The starting design is a nanobody that sits against a glyoxalase from Eubacteriales, covering several strands, nearby loops and a helix.

Target sequence: MINKIAKVTIYVNNQDEAKKFWTEKLNFVTKIDATEGPLRWIEIAPKESEWVTIVLYDKNLMKAQYPDANTDYKTVILSTEYLDNAYIEMKAKGVEVTDIVTMPYARLFTFKDQDNNEYLLREDKF

Starting nanobody: QVQLVESGGGLVQAGGSLRLSCAASGFISGAIMKAWYRQAPGKEREWVAAIIGPGGVKKYADSVKGRFTISRDNAKNTVYLQMNSLKPEDTAVYYCYVWLREKYWGQGTQVTVSA

A model of the two together, with the target as the first chain:
Amino acid sequence: MINKIAKVTIYVNNQDEAKKFWTEKLNFVTKIDATEGPLRWIEIAPKESEWVTIVLYDKNLMKAQYPDANTDYKTVILSTEYLDNAYIEMKAKGVEVTDIVTMPYARLFTFKDQDNNEYLLREDKF
Amino acid sequence: QVQLVESGGGLVQAGGSLRLSCAASGFISGAIMKAWYRQAPGKEREWVAAIIGPGGVKKYADSVKGRFTISRDNAKNTVYLQMNSLKPEDTAVYYCYVWLREKYWGQGTQVTVSA
Repeated sequence: MINKIAKVTIYVNNQDEAKKFWTEKLNFVTKIDATEGPLRWIEIAPKESEWVTIVLYDKNLMKAQYPDANTDYKTVILSTEYLDNAYIEMKAKGVEVTDIVTMPYARLFTFKDQDNNEYLLREDKF
Repeated sequence: QVQLVESGGGLVQAGGSLRLSCAASGFISGAIMKAWYRQAPGKEREWVAAIIGPGGVKKYADSVKGRFTISRDNAKNTVYLQMNSLKPEDTAVYYCYVWLREKYWGQGTQVTVSA
């Protein structure tokens, strides 16, 4: 029986640019940024206490051995308690965002990262 | 805790081959990285070969490319290093390395390549 999602991998063109986007624009914290031999391993999360991390993995490392590997990004849904505050802050920091959509059961907008990957940010109560 | 035990080292003539094994006391298939390092007398420990967790990507130091092959048997919790066309410069203590949440090192196995 599966108990938890542990890590979500995002393949990136440049690990420094990706780390900068997530930490500076979205206020994520870096849980790991370590280099061992040929590998730089980066894990980020919304806060230190989070179990699930995002791995910012060098797309070129994967493609060098597996040229046909699917490194195309798939949508990840993210949550915030304060969607309007997130919208204002992200827009002020130059993040490309869509307008807030309000539905009977949800409020959300989308945004793009440094590689033009699109994310859905949803308002949730925790 | 994971314990790593290397075996397969020894004395070999230049041009010969050796196969190193690293048996782990626990499950290592989910590791961030599995690797071999080596340390020659008076030198710093250097990376030799690695299997990187996502995708199982294999990487080699330039000094061993084409001669060494890293592999794994997940069912046996074992990492291997096939060393072919050995040179006296390959003489070193070889260490197994596994990065899970923590970083684990084996005790090392001596490889000596005679001219």

Numbering is sequential along each chain, not by an antibody scheme. CDR2 lies across target Leu39, Trp41, Tyr57 and the stretch from Leu61 to Tyr66. CDR1 also meets target Trp41, while binder Tyr37, Tyr97, Trp99 and Lys103 surround target Glu36. Every structure and every effect on binding here is predicted, not measured. Each variant changes the parent, the best binder so far.

Problem. What happens on changing isoleucine 52 to methionine and proline 54 to isoleucine in CDR2?

Solution. The calculation favors this variant, which becomes the parent. Met52 trades target Tyr57 for Pro38. Ile54 loses a backbone hydrogen bond but extends its packing to target Thr9 and Tyr11, perhaps covering these strands better than proline's compact ring.

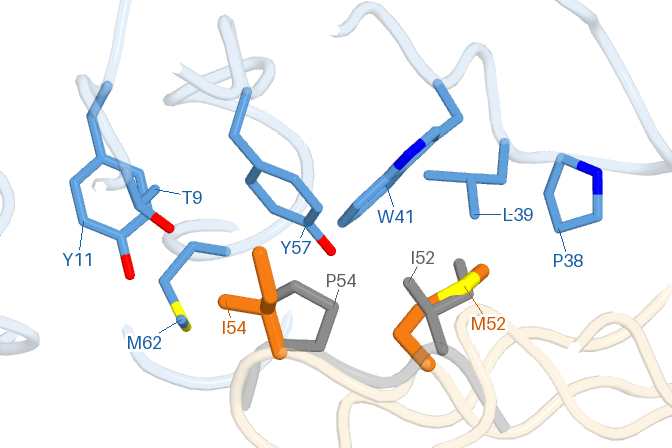
Isoleucine 52 to methionine and proline 54 to isoleucine (old gray, new orange), with target Leu39, Trp41 and Tyr57 in blue. Dashes in these pictures mark polar contacts in a single prediction; some don't hold up in repeat predictions, and the text doesn't count them.

Problem. What about glycine 55 to serine with lysine 58 to arginine?

Solution. The pair is strongly disfavored. The parent's backbone at these positions hydrogen-bonds to target Tyr66 and Gln65, but the variant cannot be placed reliably, leaving no contacts to explain why.

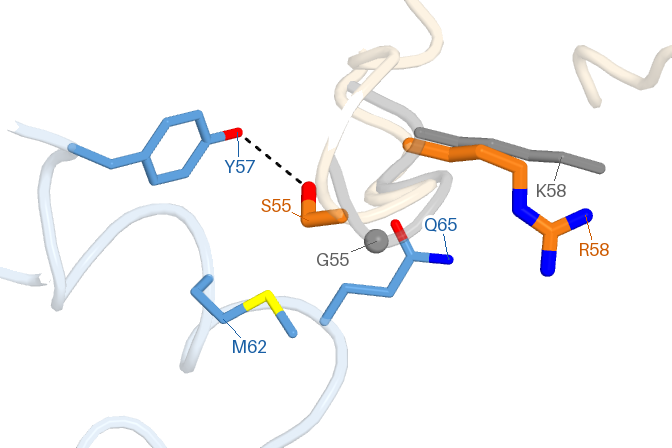
Glycine 55 to serine and lysine 58 to arginine near target Met62 and Gln65.

Problem. How does lysine 58 to threonine fare alongside tyrosine 97 to leucine in CDR3?

Solution. Both carry forward in a favored variant. Thr58 keeps the backbone hydrogen bond to target Gln65 and adds one through its hydroxyl, a plausible benefit. Leu97 still packs against target Glu36, without tyrosine's hydrogen bond.

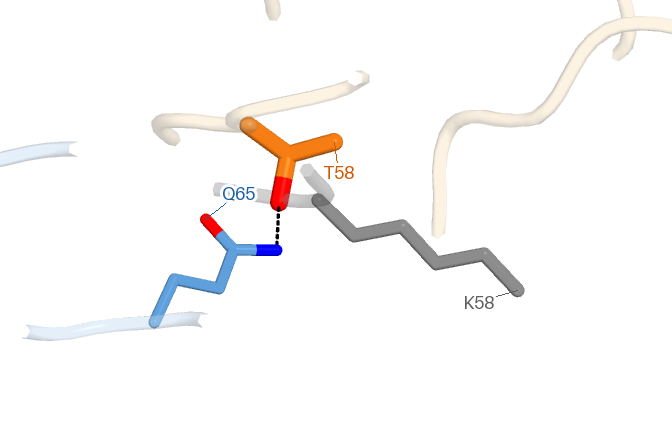
Lysine 58 to threonine beside target Gln65.

Problem. What follows from isoleucine 54 to leucine and valine 57 to leucine?

Solution. The calculation heavily disfavors them. Position 54 loses its hold on target Trp41 and Tyr57, and Leu57 exchanges target Met62 for Gln65. Shape seems to matter beyond hydrophobicity.

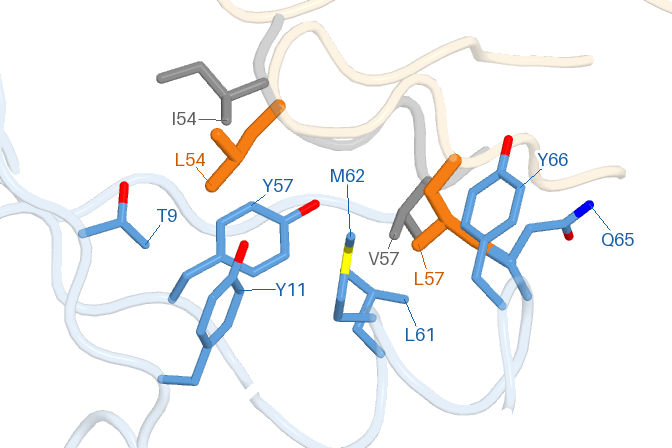
Isoleucine 54 to leucine and valine 57 to leucine near target Tyr57 and Leu61.

Problem. And glycine 55 to tryptophan with glycine 56 to methionine?

Solution. This variant is disfavored. Where glycine made little contact, Trp55 packs against target Thr9, Tyr57 and Met62 and hydrogen-bonds to Tyr11. However, binder Ile54 loses its packing on target Trp41 and its bond to Tyr57, which may outweigh the gains.

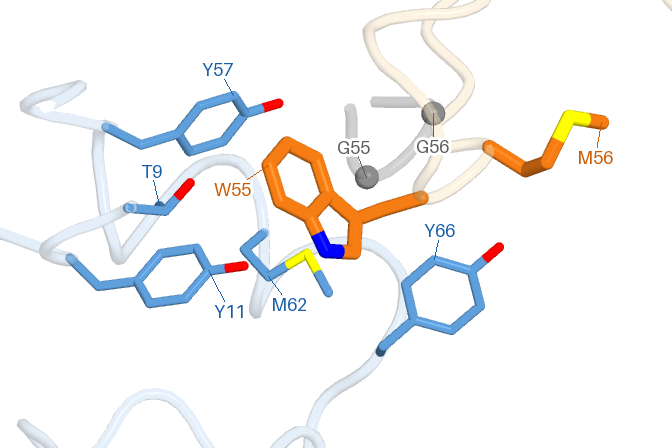
Glycine 55 to tryptophan and glycine 56 to methionine near target Tyr11 and Tyr66.

Problem. What comes of threonine 58 to methionine and lysine 59 to tryptophan?

Solution. They are disfavored by a wide margin. Trp59 adds contact with target Ala64, but Met58 has no hydroxyl to offer target Gln65, and binder Ile54 loses its bond to target Tyr57.

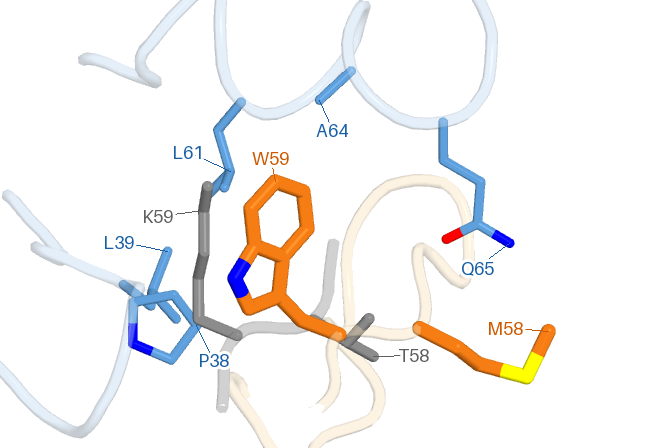
Threonine 58 to methionine and lysine 59 to tryptophan near target Pro38 and Gln65.

Problem. How about isoleucine 32 to glutamine in CDR1 and tryptophan 99 to methionine in CDR3?

Solution. The calculation disfavors the pair. Gln32 leaves target Trp41 for Leu39, and the smaller Met99 loses target Ala34. The binder shifts, moving its Ile54 toward target Gln65 and Tyr66.

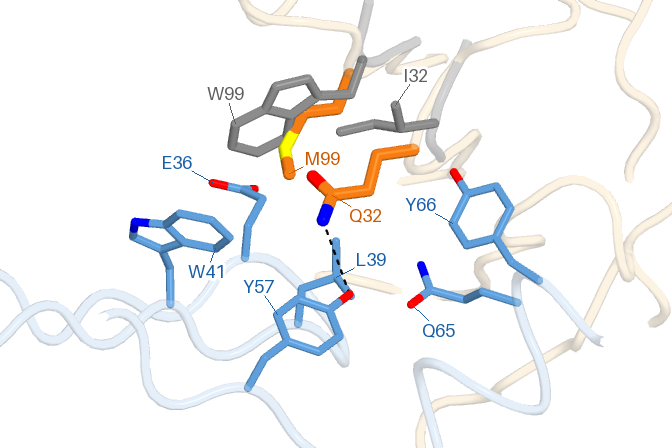
Isoleucine 32 to glutamine and tryptophan 99 to methionine near target Glu36 and Trp41, with the parent overlaid on the new pose.

Problem. What if we change glycine 55 to alanine and leucine 97 to isoleucine?

Solution. The result is strongly disfavored. In the parent, Gly55 grazes target Met62 and Tyr66, and Leu97 rests on target Glu36. The variant has no dependable pose to compare.

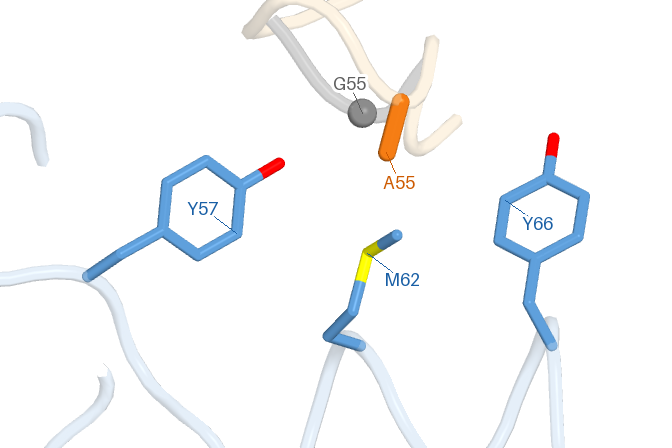
Glycine 55 to alanine, overlaid on the parent's pose, near target Met62 and Tyr66.

Problem. And glycine 55 to asparagine with leucine 97 to tyrosine?

Solution. This too is heavily disfavored, and its placement is uncertain. Binder Tyr97 sat against target Glu36 earlier, so suspicion falls on position 55, where the loop may need glycine's backbone freedom.

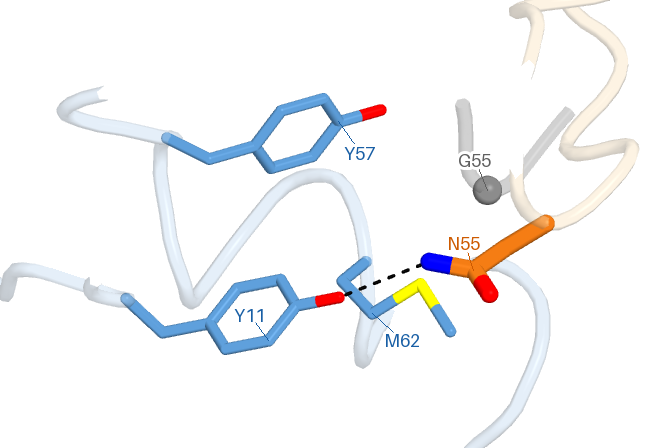
Glycine 55 to asparagine near target Tyr11, Tyr57 and Met62.

Problem. How do isoleucine 54 to valine and threonine 58 to glutamine compare with the parent?

Solution. The calculation disfavors them sharply. In a shifted pose, the shorter Val54 leaves target Trp41 and Tyr57 for Gln65 and Tyr66. Gln58 finds no lasting partner to replace threonine's hydrogen bonds.

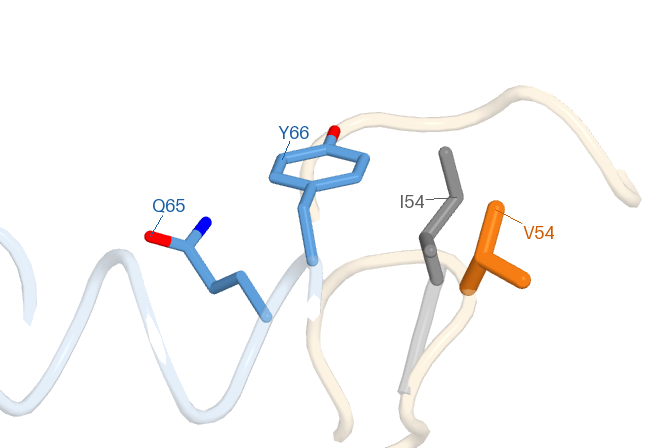
Isoleucine 54 to valine near target Gln65 and Tyr66, with the parent overlaid on the new pose.

Problem. What about methionine 52 to isoleucine with glycine 55 to asparagine?

Solution. The combination is strongly disfavored. Ile52 adds target Tyr57 and Leu61, and Asn55 engages target Met62 and Tyr66. Yet binder Ile54 loses its packing on target Trp41 and its bond to Tyr57, suggesting that a side chain at 55 disturbs its neighbor.

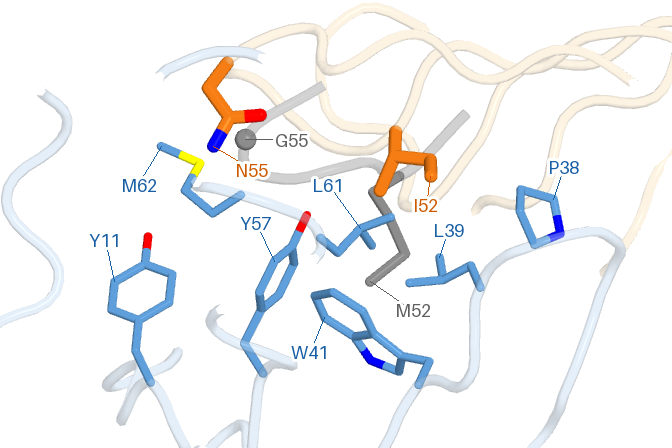
Methionine 52 to isoleucine and glycine 55 to asparagine near target Tyr57 and Met62.

Problem. What follows from isoleucine 32 to lysine and glycine 56 to proline?

Solution. Favored by the calculation, this variant becomes the parent. Lys32 keeps target Trp41, adds target Ile32 and forms a salt bridge with target Glu43, despite the target's positive Lys7 nearby. Pro56 gains a backbone hydrogen bond to target Tyr66 and may stiffen the loop. Together these apparently outweigh binder Lys103's lost salt bridge to target Glu36.

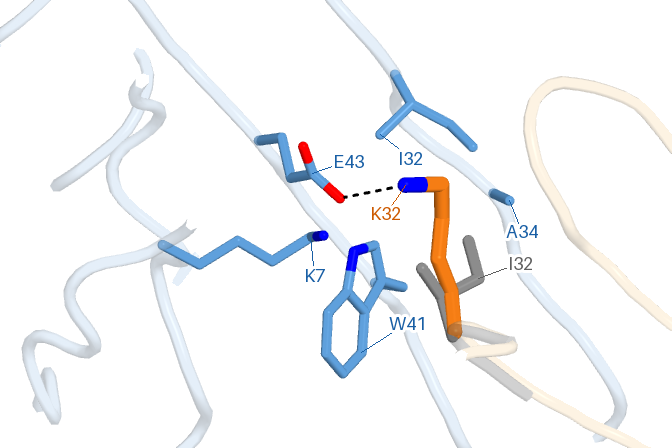
Isoleucine 32 to lysine among target Lys7, Trp41 and Glu43.

Problem. And glycine 53 to threonine with arginine 101 to lysine?

Solution. The calculation is essentially indifferent, so the parent stays. Thr53 packs against target Trp41, which glycine only brushes, while position 101 in CDR3 still scarcely reaches target Ile32.

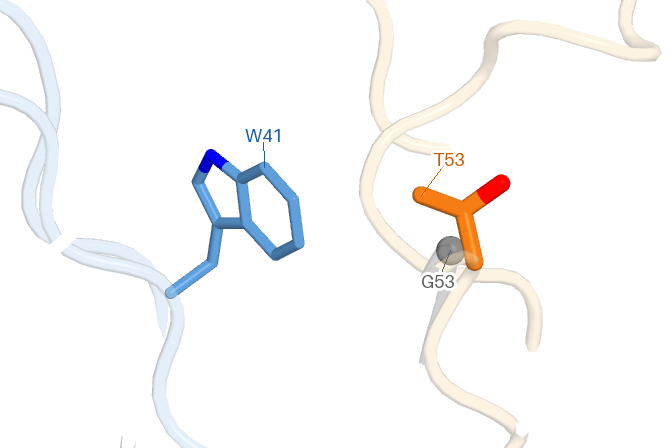
Glycine 53 to threonine beside target Trp41.

Problem. What comes of valine 57 to tryptophan and tryptophan 99 to leucine?

Solution. They are heavily disfavored, with no trustworthy pose. The parent's Val57 nestles among target Tyr57, Leu61, Met62 and Tyr66, where tryptophan may not fit. Leucine also cannot reproduce Trp99's hydrogen bond to target Glu36.

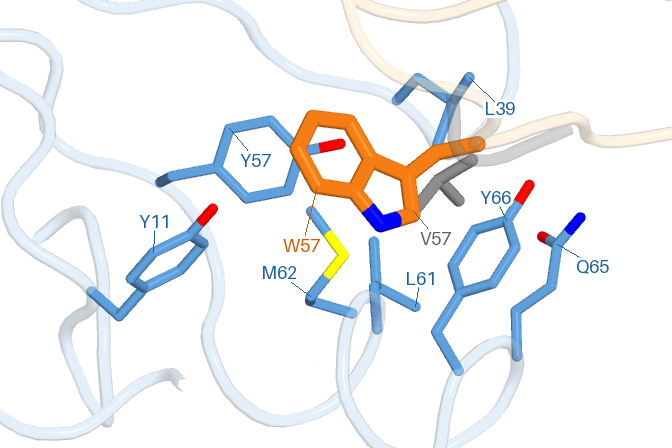
Valine 57 to tryptophan, overlaid on the parent's pose, near target Leu61 and Tyr66.

Problem. How about alanine 50 to serine with leucine 100 to phenylalanine?

Solution. The variant is neither favored nor disfavored, and is not kept. Ser50 adds a hydrogen bond to the backbone of target Glu36, without evident benefit. Phe100 makes no stable contact where leucine skims target Ile32.

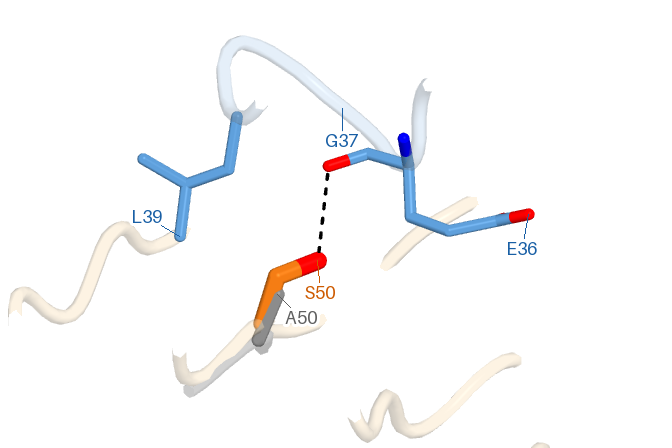
Alanine 50 to serine near target Glu36 and Leu39.

Problem. What if we change methionine 52 to lysine and lysine 59 to valine?

Solution. The calculation strongly disfavors this. Both positions lose target Leu39, as does binder Ala50, and binder Ile54 slips from target Trp41. A charge at 52 may suit this hydrophobic patch poorly.

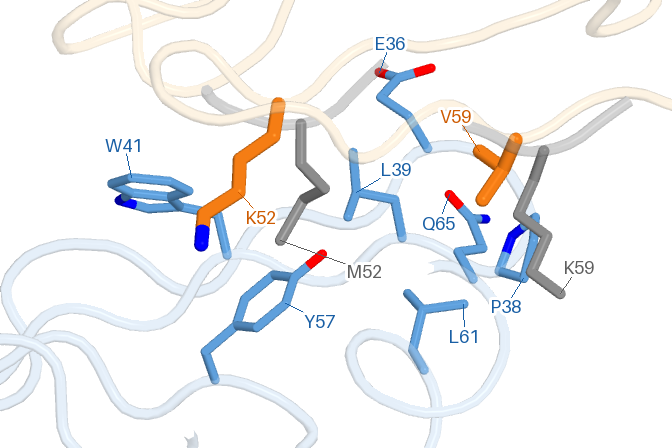
Methionine 52 to lysine and lysine 59 to valine near target Leu39 and Trp41.

Problem. And glycine 55 to lysine with valine 57 to alanine?

Solution. These are disfavored by a large margin. Lys55 packs against target Tyr66, but the small Ala57 gives up valine's close fit against the helix. The pose moves, and binder Lys32 loses its salt bridge to target Glu43.

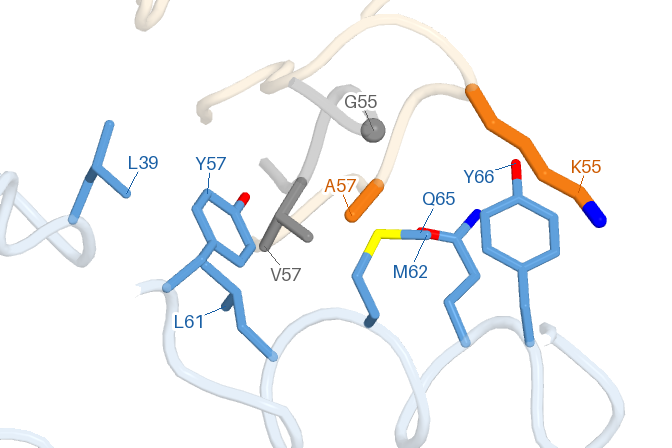
Glycine 55 to lysine and valine 57 to alanine near target Leu61 and Tyr66.

Problem. How does alanine 35 to valine in CDR1 fare with isoleucine 54 to leucine?

Solution. The pair is disfavored. Val35 makes fuller contact with target Glu36, and Leu54 keeps target Trp41 and the backbone bond to Tyr57 while moving its packing from Tyr57 to target Val55. These contacts offer no clear explanation.

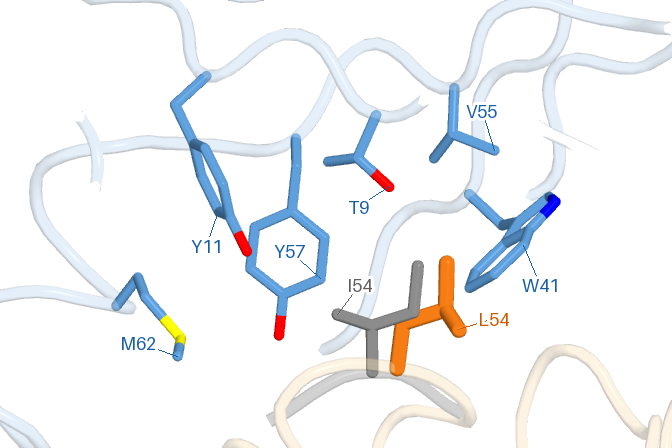
Isoleucine 54 to leucine near target Trp41, Val55 and Tyr57.

The best design, strongly favored over the start and with a confidently predicted interface, carries Lys32, Met52, Ile54, Pro56, Thr58 and Leu97.

Final nanobody: QVQLVESGGGLVQAGGSLRLSCAASGFISGAKMKAWYRQAPGKEREWVAAIMGIGPVTKYADSVKGRFTISRDNAKNTVYLQMNSLKPEDTAVYYCLVWLREKYWGQGTQVTVSA

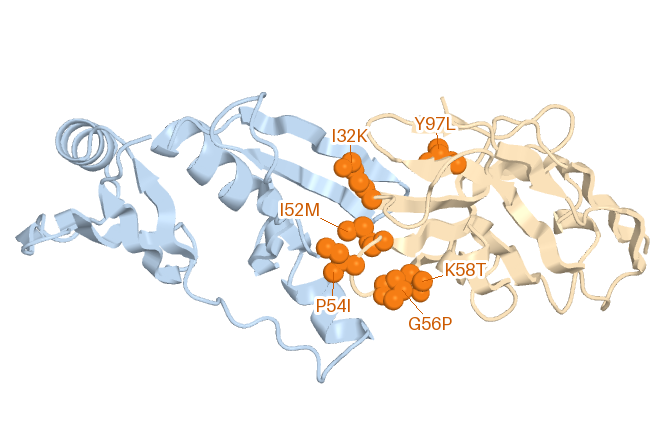
The final complex, with the target pale blue, the binder pale orange and changed side chains as orange spheres.

What, then, does this target want? Changes come in pairs, so individual roles are inferred. The predictions favor a hydrophobic CDR2 of specific shape: Met52 and Ile54 over the patch formed by target Leu39, Trp41 and Tyr57, and a compact Val57 against the helix. Around this they favor matched polar contacts, from Lys32 to target Glu43, Thr58 to target Gln65, and the Pro56 backbone to target Tyr66. Binder Tyr37 and Trp99 supply hydrogen bonds to target Glu36, with binder Met33 and Leu97 packed alongside.

The predictions disfavor every variant that replaces binder Gly55, Val57 or Trp99, or alters Met52, Ile54 or Thr58 once they are in place. They argue especially against adding bulk or new contacts at the cost of Ile54's seat on target Trp41 and Tyr57.